Minibinder against a Chloroflexota SIS domain-containing protein: fifteen designs, residue by residue

The most distinctive residue of this site is an arginine in the middle of an exposed target helix, with a second arginine one turn before it and acidic residues close by. The target is the SIS domain-containing protein from a Chloroflexota bacterium, and the binder is a 63-residue minibinder. Structures and binding verdicts alike are computed here, from predicted interfaces and not from experiments.

Target sequence: MKSVQEYIKAQKQLLDQLQLTPVDQVIARLERARVEGQRVFLFGNGGSAATASHFACDLGKGTIQPDRPRIQVMSLADNVAMLTAYANDHGFDTVFADQLITYGRPGDIAIAFTASGNSPNVVRAVETAERQGLVTIAFTGFDGGKVKDRVELNVHVPVDSFALAEDAHLILTHAICEMMKLPHEPH
Starting binder sequence: GMSPRQRFLLELLLGVLYAYADFYEAMLEEAIEDGDDPEDIEYIRRDIEFYEREIEDVERKLA

Backbone model:
Amino acid sequence: MKSVQEYIKAQKQLLDQLQLTPVDQVIARLERARVEGQRVFLFGNGGSAATASHFACDLGKGTIQPDRPRIQVMSLADNVAMLTAYANDHGFDTVFADQLITYGRPGDIAIAFTASGNSPNVVRAVETAERQGLVTIAFTGFDGGKVKDRVELNVHVPVDSFALAEDAHLILTHAICEMMKLPHEPH
Amino acid sequence: GMSPRQRFLLELLLGVLYAYADFYEAMLEEAIEDGDDPEDIEYIRRDIEFYEREIEDVERKLA
């Protein structure tokens, strides 16, 4: 990457090539969670922790509609006291998984944001969510890493760049929230 | 039993699920007519199956 123009061009090409069908499936699962009162847990590291916090705000507040249940969502990256306690006492690999053990129940949704797909604390959290009967979703980059074969839904951004993958993840989470603001009609 | 509000909310959810199923069914019909790659056609079929399974489960709750 030699210029901002090259970066923007690469991002446009990436977005044009994305497989969007998994995004629609994520929307369907989130709308079901709204109706059935299931909880949504988001997690990731670094920029993906910021994405998790941002998406939690957009889902929890930004999709409020009259006469519709609110989405019960939280980012597991937001409580620094909890993160440091688990990291210090149980190991950094446990910081998301241990929270899922406490809060997650069968039918709840776990969403990982992980460009590499290989971070040990994300992999362990996905494995934990699967064992507890949660619906598992990942937003991935690169080749999807270990996570791609463990989740029920993989929103895959096929690019060997943390920046491009994380930008695409945020674009897609905004798109999800925009679709979930639309009015619905009974069948 | 199910409350009238919960029934209404499940019917809204069915509206969403049927809209996605209809969209992908139309996409499937177009892909077959256009002679698209068989592997791409199979992906569309699997997407439709996802929504059909969700619809069946919700309809079972409403029955």
């Amino acid at each position: 990457m030699k210029s901002v123009q090259e970066y923007i061009k690469a991002q446009k090409q990436l977005l044009d090539q994305l497989q969007l069908t998994p995004v629609d499936q994520v929307i369907a699962r989130l709308e079901r969670a709204r109706v059935e009162g299931q909880r949504v847990f988001l997690f990731g590291n670094g920029g993906s922790a910021a994405t998790a916090s941002h998406f939690a705000c957009d889902l929890g507040k930004g999709t409020i509609q009259p006469d519709r249940p609110r989405i019960q969502v939280m980012s597991l990256a937001d409580n620094v006291a909890m993160l440091t306690a688990y990291a210090n006492d149980h190991g950094f690999d446990t910081v998301f998984a241990d929270q899922l053990i406490t809060y997650g129940r069968p039918g709840d949704i776990a969403i990982a944001f992980t460009a590499s797909g290989n971070s040990p604390n994300v992999v362990r959290a996905v494995e934990t969510a699967e064992r507890q009967g949660l619906v598992t979703i990942a937003f991935t980059g690169f080749d999807g890493g270990k996570v791609k074969d463990r989740v029920e839904l993989n929103v895959h951004v096929p690019v060997d760049s943390f920046a491009l993958a994380e930008d695409a993840h945020l674009i897609l989470t905004h798109a999800i929230c925009e679709m979930m603001k639309l009015p619905h009609e009974p069948h | 039993g199910m409350s009238p509000r919960q029934r209404f909310l499940l019917e809204l959810l069915l509206g969403v699920l049927y809209a996605y199923a209809d969209f992908y069914e139309a996409m499937l019909e177009e892909a077959i007519e256009d002679g698209d790659d068989p592997e791409d056609i199979e992906y569309i079929r699997r997407d439709i199956e996802f929504y059909e399974r969700e619809i069946e489960d919700v309809e079972r709750k409403l029955a």

That central arginine is the target's Arg32, and its partner is Arg29. The same helix offers Asp24, Gln25, Ile27, Glu31, Val35 and Glu36. Two loops flank it, one with Asp67, Arg68 and Pro69, the other running from His184 to His187. In the starting model, the binder's helix 1 lies between the target helix and both loops, while its helix 2 sets Glu54 and Asp57 against the arginines. Each design below is compared with the baseline, meaning the best design so far.

1. Leu10 to Tyr and Val16 to Leu, both on helix 1. The predicted effect is positive, and this becomes the baseline. Leu10 packs against the target's Val35; Tyr10 keeps that contact and adds packing and a hydrogen bond to Glu36. Position 16 shifts from His184 to Glu31. Elsewhere, Lys61 loses its salt bridge with Glu36. Tyrosine probably suits this spot because its ring can cover Val35 while its hydroxyl meets a charged neighbor, though the two substitutions are not separated.

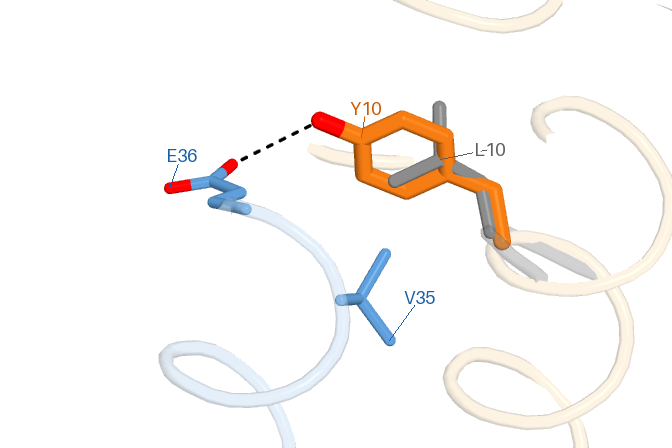
Close-up of Leu10 to Tyr with target residues Val35 and Glu36; the old side chain is gray, the new one orange and the target blue. Dashes in these pictures mark polar contacts in a single prediction; the description keeps to bonds found in a majority of the models.

2. Leu9 to Phe on helix 1 and Phe50 to Ser on helix 2. Computed binding goes down sharply, so the baseline stays. Leu9 packs against Val35, Arg68 and Pro69 of the target, and Phe50 against Gln25 and Arg29. With both changed, the model no longer settles on a docked arrangement, so there are no new contacts to read. Serine is small and polar, so lost packing at position 50 may contribute, but the pair cannot be untangled.

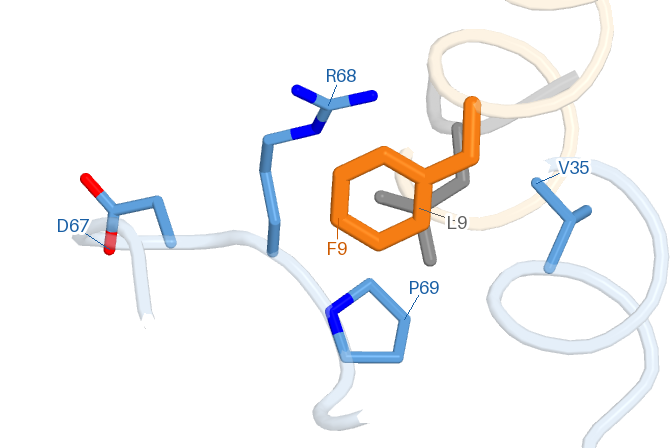
Close-up of Leu9 to Phe with target residues Val35, Asp67, Arg68 and Pro69.

3. Tyr43 to Met and Tyr51 to Phe, both on helix 2. This design is predicted to bind better and is the new baseline. Tyr43 has no lasting contact with the target, and Met43 only grazes Gln19. Tyr51 makes a side-chain hydrogen bond to the backbone of Gln25; Phe51 has no hydroxyl to do so and instead packs against Asp24 and Gln25. Phe50 also gains contact with Leu153, while Asp47 loses a hydrogen bond to Gln25. The added packing may outweigh the lost hydrogen bonds.

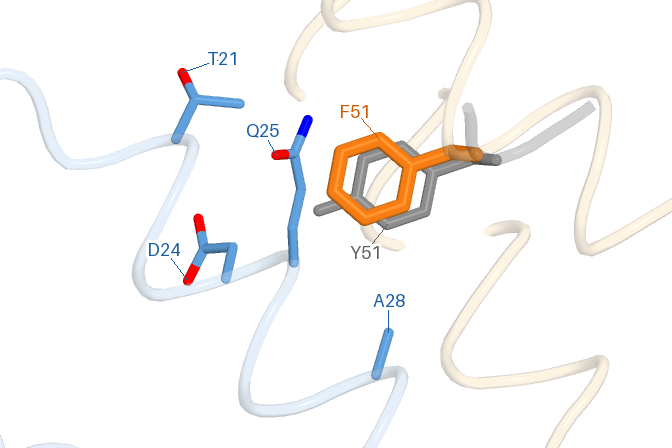
Close-up of Tyr51 to Phe with target residues Thr21, Asp24, Gln25 and Ala28.

4. Arg5 to Glu on helix 1, with Glu54 to Phe and Asp57 to Leu on helix 2. Predicted binding is greatly reduced, and the baseline is kept. Arg5 lightly touches Asp67, Arg68 and Pro69. Glu54 forms salt bridges with the target's Arg29 and Arg32, and Asp57 forms one with Arg32. The variant has no reliable bound pose. A likely factor is that Phe and Leu carry no charge to pair with the arginines, but which substitution costs most is unknown.

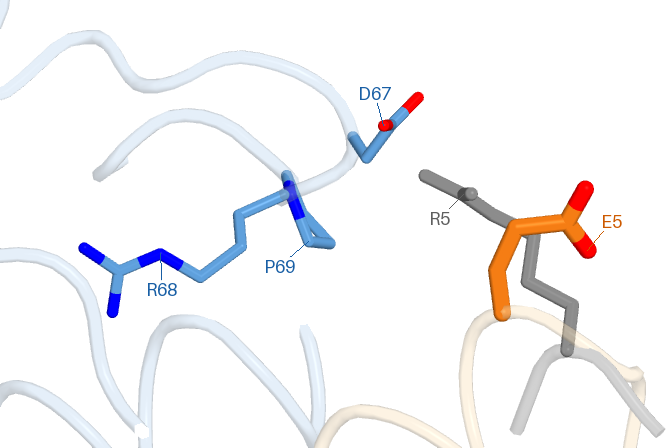
Close-up of Arg5 to Glu, the variant laid onto the earlier design's pose, with target residues Asp67, Arg68 and Pro69.

5. Glu11 to Gln, Leu14 to Val and Tyr18 to Pro, all on helix 1. The predicted effect is strongly negative; the baseline does not move. Glu11 packs against Pro186 and shares a backbone-to-backbone hydrogen bond with His187, which Leu14 and Tyr18 also pack against. None of this can be traced in the variant, whose placement is uncertain. Proline tends to disrupt the middle of a helix, which makes Pro18 a reasonable suspect, not a proven one.

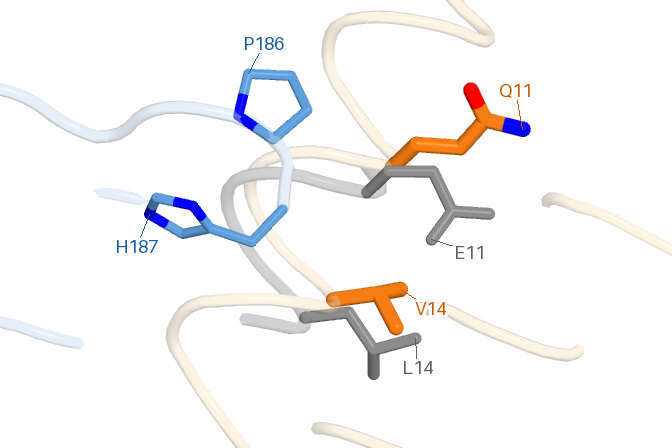
Close-up of Glu11 to Gln and Leu14 to Val with target residues Pro186 and His187.

6. Gly15 to Pro and Tyr24 to Leu on helix 1, plus Phe50 to Arg on helix 2. Computed binding falls a long way, leaving the baseline in place. Gly15 only skims the loop from Glu185 to His187. Tyr24 packs against Thr21 and Asp24 and hydrogen-bonds to Asp24, while Phe50 packs against Gln25, Arg29 and Leu153. The variant again lacks a dependable pose. Arg50 would bring positive charge toward Arg29, a plausible penalty among three changes.

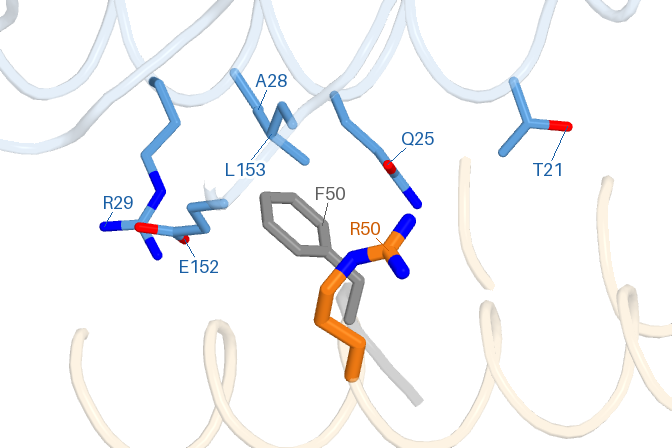
Close-up of Phe50 to Arg, the variant laid onto the earlier design's pose, with target residues Thr21, Gln25, Ala28, Arg29, Glu152 and Leu153.

7. Glu11 to Ser on helix 1 and Phe50 to Ile on helix 2. This one is predicted to bind worse and is not carried forward. Ser11 keeps both the packing on Pro186 and the backbone hydrogen bond with His187. Ile50 holds on to Gln25 but loses Arg29 and Leu153. Phe8 gains packing on Pro186 and Tyr20 on Ala28, without rescuing the prediction. The contacts point toward position 50, where isoleucine is smaller than phenylalanine and lacks its flat ring.

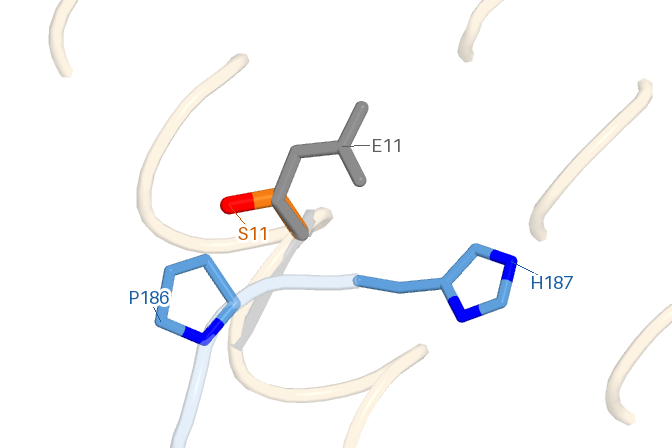
Close-up of Glu11 to Ser with target residues Pro186 and His187.

8. Gly15 to Ala and Tyr24 to His on helix 1, with Asp47 to Ala on helix 2. Predicted binding is improved, and the baseline moves here. Ala15 packs against Pro186 and His187, which glycine merely brushed. His24 keeps Tyr24's contacts with Thr21 and Asp24 and adds a hydrogen bond to Thr21. Asp47 gives up its contacts with Thr21, and Ala47 packs on Gln25. Asp40 and Met43 gain contact with Gln19, whereas Glu11 loses its packing on Pro186 and its hydrogen bond with His187. Alanine's extra methyl group may help at position 15, but credit is shared.

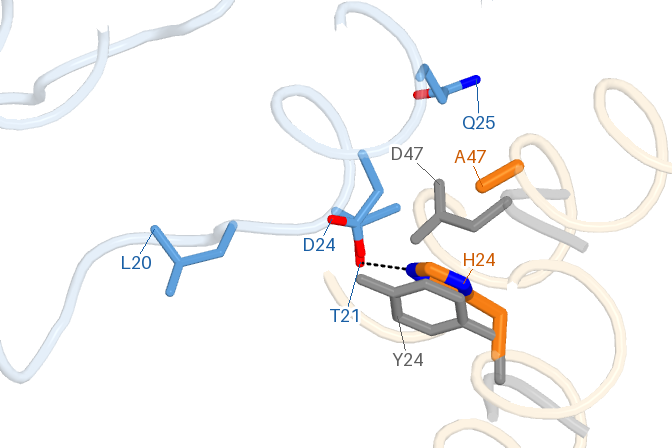
Close-up of Tyr24 to His and Asp47 to Ala with target residues Leu20, Thr21, Asp24 and Gln25.

9. Met27 to Ala on helix 1, with Phe51 to Leu and Glu54 to Lys on helix 2. The predicted effect is negative, and large; the baseline remains. Met27 makes only slight contact with Thr21. Phe51 packs against Asp24 and Gln25, and Glu54 bridges Arg29 and Arg32. No trustworthy pose emerges after the change. Lys54 would put positive charge where the target is already positive, probably a serious cost, though not an isolated one.

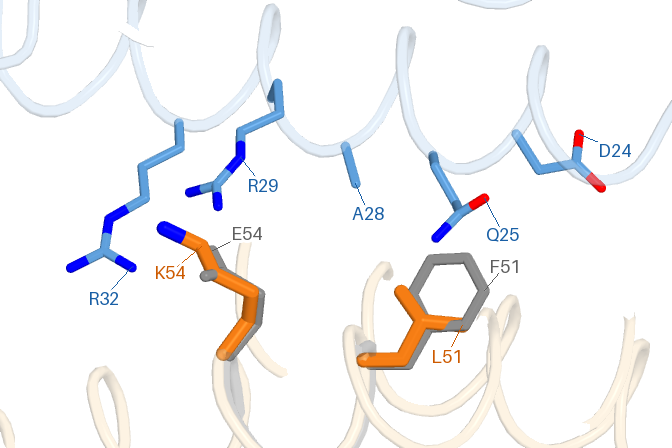
Close-up of Glu54 to Lys and Phe51 to Leu, the variant laid onto the earlier design's pose, with target residues Asp24, Gln25, Ala28, Arg29 and Arg32.

10. Leu9 to Asp and Glu11 to Gln on helix 1, plus Ala47 to Gly on helix 2. Computed binding goes up, giving a new baseline. Asp9 retains leucine's packing on Val35 and Pro69 and adds a salt bridge with Arg68. Gln11 packs on Pro186, which Glu11 only touched, while Gly47 has just faint contact with Thr21 and Gln25. Leu12 gains Arg68; Gln6 loses a hydrogen bond to the backbone of Val35, and Asp40 loses one to Gln19. The opposite charges at Asp9 and Arg68 offer a sensible partial explanation.

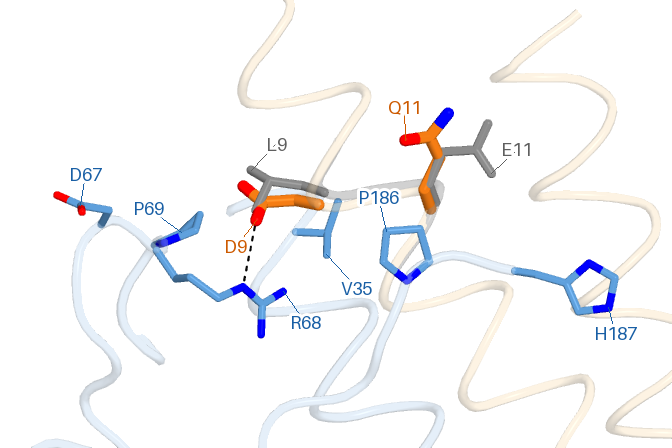
Close-up of Leu9 to Asp and Glu11 to Gln with target residues Val35, Asp67, Arg68, Pro69, Pro186 and His187.

11. Phe8 to Glu and Ala15 to Pro on helix 1, with Asp57 to Asn on helix 2. This design is predicted to bind far worse, so the baseline holds. Phe8 packs on Pro186, but Glu8 finds no stable partner. Pro15 only grazes the loop that Ala15 packs against. Asn57 sits near Arg32 and Glu36 without the salt bridge Asp57 makes to Arg32, as expected for a neutral side chain. All three positions lose contact, so the blame cannot be divided.

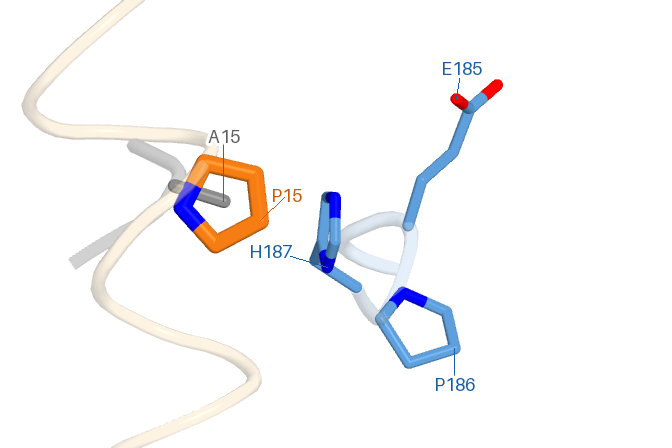
Close-up of Ala15 to Pro with target residues Glu185, Pro186 and His187.

12. Arg5 to Gln and Asp9 to Asn, both on helix 1. Predicted binding is essentially unchanged, and the baseline stays. Gln5 keeps the side-chain hydrogen bond to the backbone of Asp67 but loses Arg5's packing there. Asn9 keeps Val35 and Pro69 and replaces the salt bridge to Arg68 with a hydrogen bond. Gln6 regains its hydrogen bond to the backbone of Val35. Polar side chains seem able to stand in for charged ones here, at least as a pair.

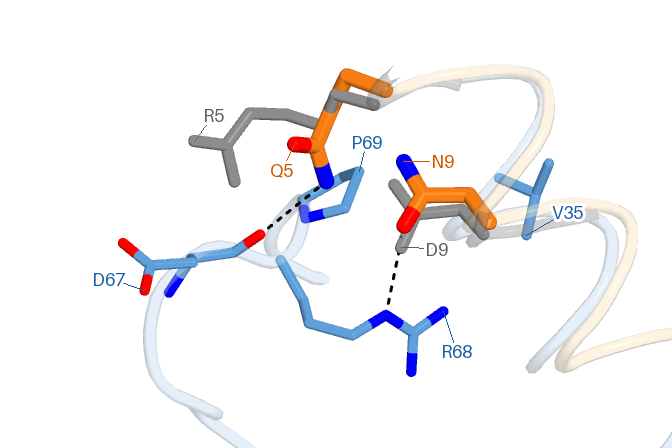
Close-up of Asp9 to Asn and Arg5 to Gln with target residues Val35, Asp67, Arg68 and Pro69.

13. His24 to Tyr on helix 1 and Asp40 to Glu on helix 2. Computed binding goes down, and the baseline is retained. Tyr24 still packs on Thr21 and Asp24 and hydrogen-bonds to Asp24, but loses the hydrogen bond to Thr21. Glu40, like Asp40, hardly meets Gln19. Tyr20 gains a hydrogen bond to Asp24, which does not compensate in the prediction. The lost Thr21 bond is the clearest visible cost.

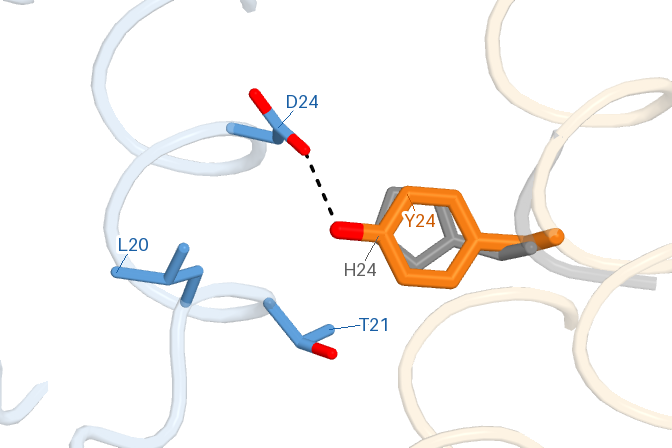
Close-up of His24 to Tyr with target residues Leu20, Thr21 and Asp24.

14. Leu12 to Arg, Tyr20 to Leu and His24 to Gln, all on helix 1. The predicted effect is negative, so nothing is carried forward. Arg12 gains a hydrogen bond to the backbone of Asp67 but drops Glu185 and sits near the like-charged Arg68. Leu20 exchanges Ile27 for Ala28. Gln24 keeps both of histidine's hydrogen bonds but no longer packs on Asp24. Asp9 also loses its salt bridge with Arg68, perhaps because of the positive charge newly placed nearby.

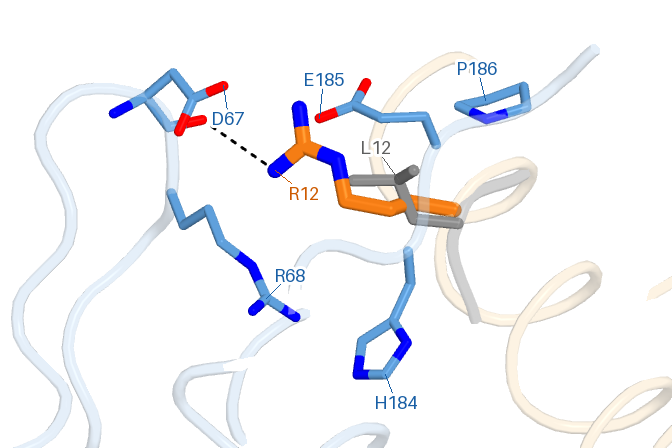
Close-up of Leu12 to Arg with target residues Asp67, Arg68, His184, Glu185 and Pro186.

15. Tyr10 to His on helix 1, with Ile44 to Val and Phe51 to Gly on helix 2. Predicted binding is reduced, and the baseline stands. His10 keeps every listed contact with Val35 and Glu36, and Val44 packs on Thr21. Gly51 barely meets Gln25 and loses Asp24, as expected without a side chain. Phe8, Asp9 and Leu12 also lose contacts with Pro186, Pro69 and Arg68, respectively. Position 51 is the most visible local loss, though not a proven cause.

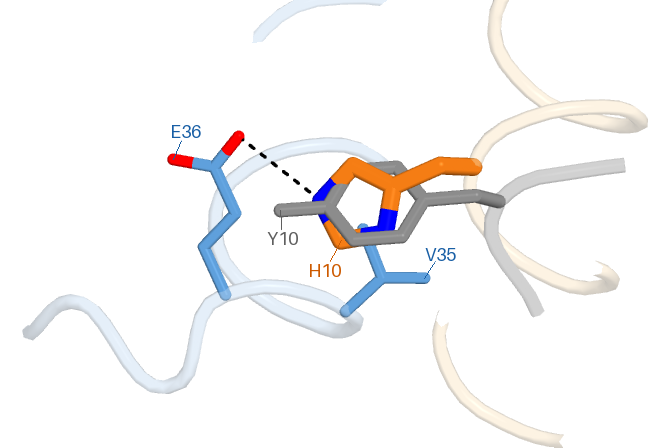
Close-up of Tyr10 to His with target residues Val35 and Glu36.

The overall best is design 10, predicted to bind far better than the starting design.

Final binder sequence: GMSPRQRFDYQLLLALLYAYADFHEAMLEEAIEDGDDPEDIEMIRRGIEFFEREIEDVERKLA

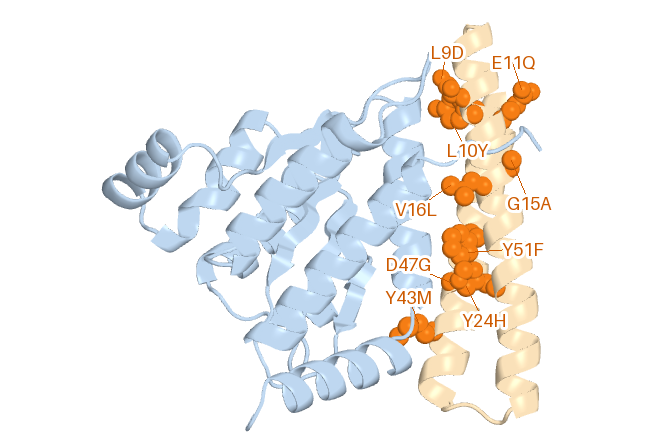
The whole final complex, with the target pale blue, the binder pale orange and the side chains that differ from the start shown as orange spheres.

What does this target want from a binder? The predictions favor acidic side chains at binder positions 54 and 57, facing Arg32 and, in some models, Arg29. Every design that replaces either one falls far behind, though always alongside other changes. Aromatic side chains are favored at 50 and 51, against the stretch from Asp24 to Arg29; serine, arginine and isoleucine at 50, and leucine and glycine at 51, appear only in designs that lose ground.

On helix 1, Tyr10 suits Val35 and Glu36, and His24 suits Thr21 and Asp24. Position 9 works with a side chain that packs on Val35 and Pro69 while offering Arg68 a polar or negative partner. Phe8, Leu12, Leu14, Ala15 and Tyr18 cover the loop from His184 to His187, where small or greasy contacts are favored. Position 11 looks more tolerant, since its contacts survive several side chains.

The predictions advise against positive charge facing the target's arginines and proline within helix 1. Since most substitutions were tested in groups, these are preferences to test singly, not settled rules.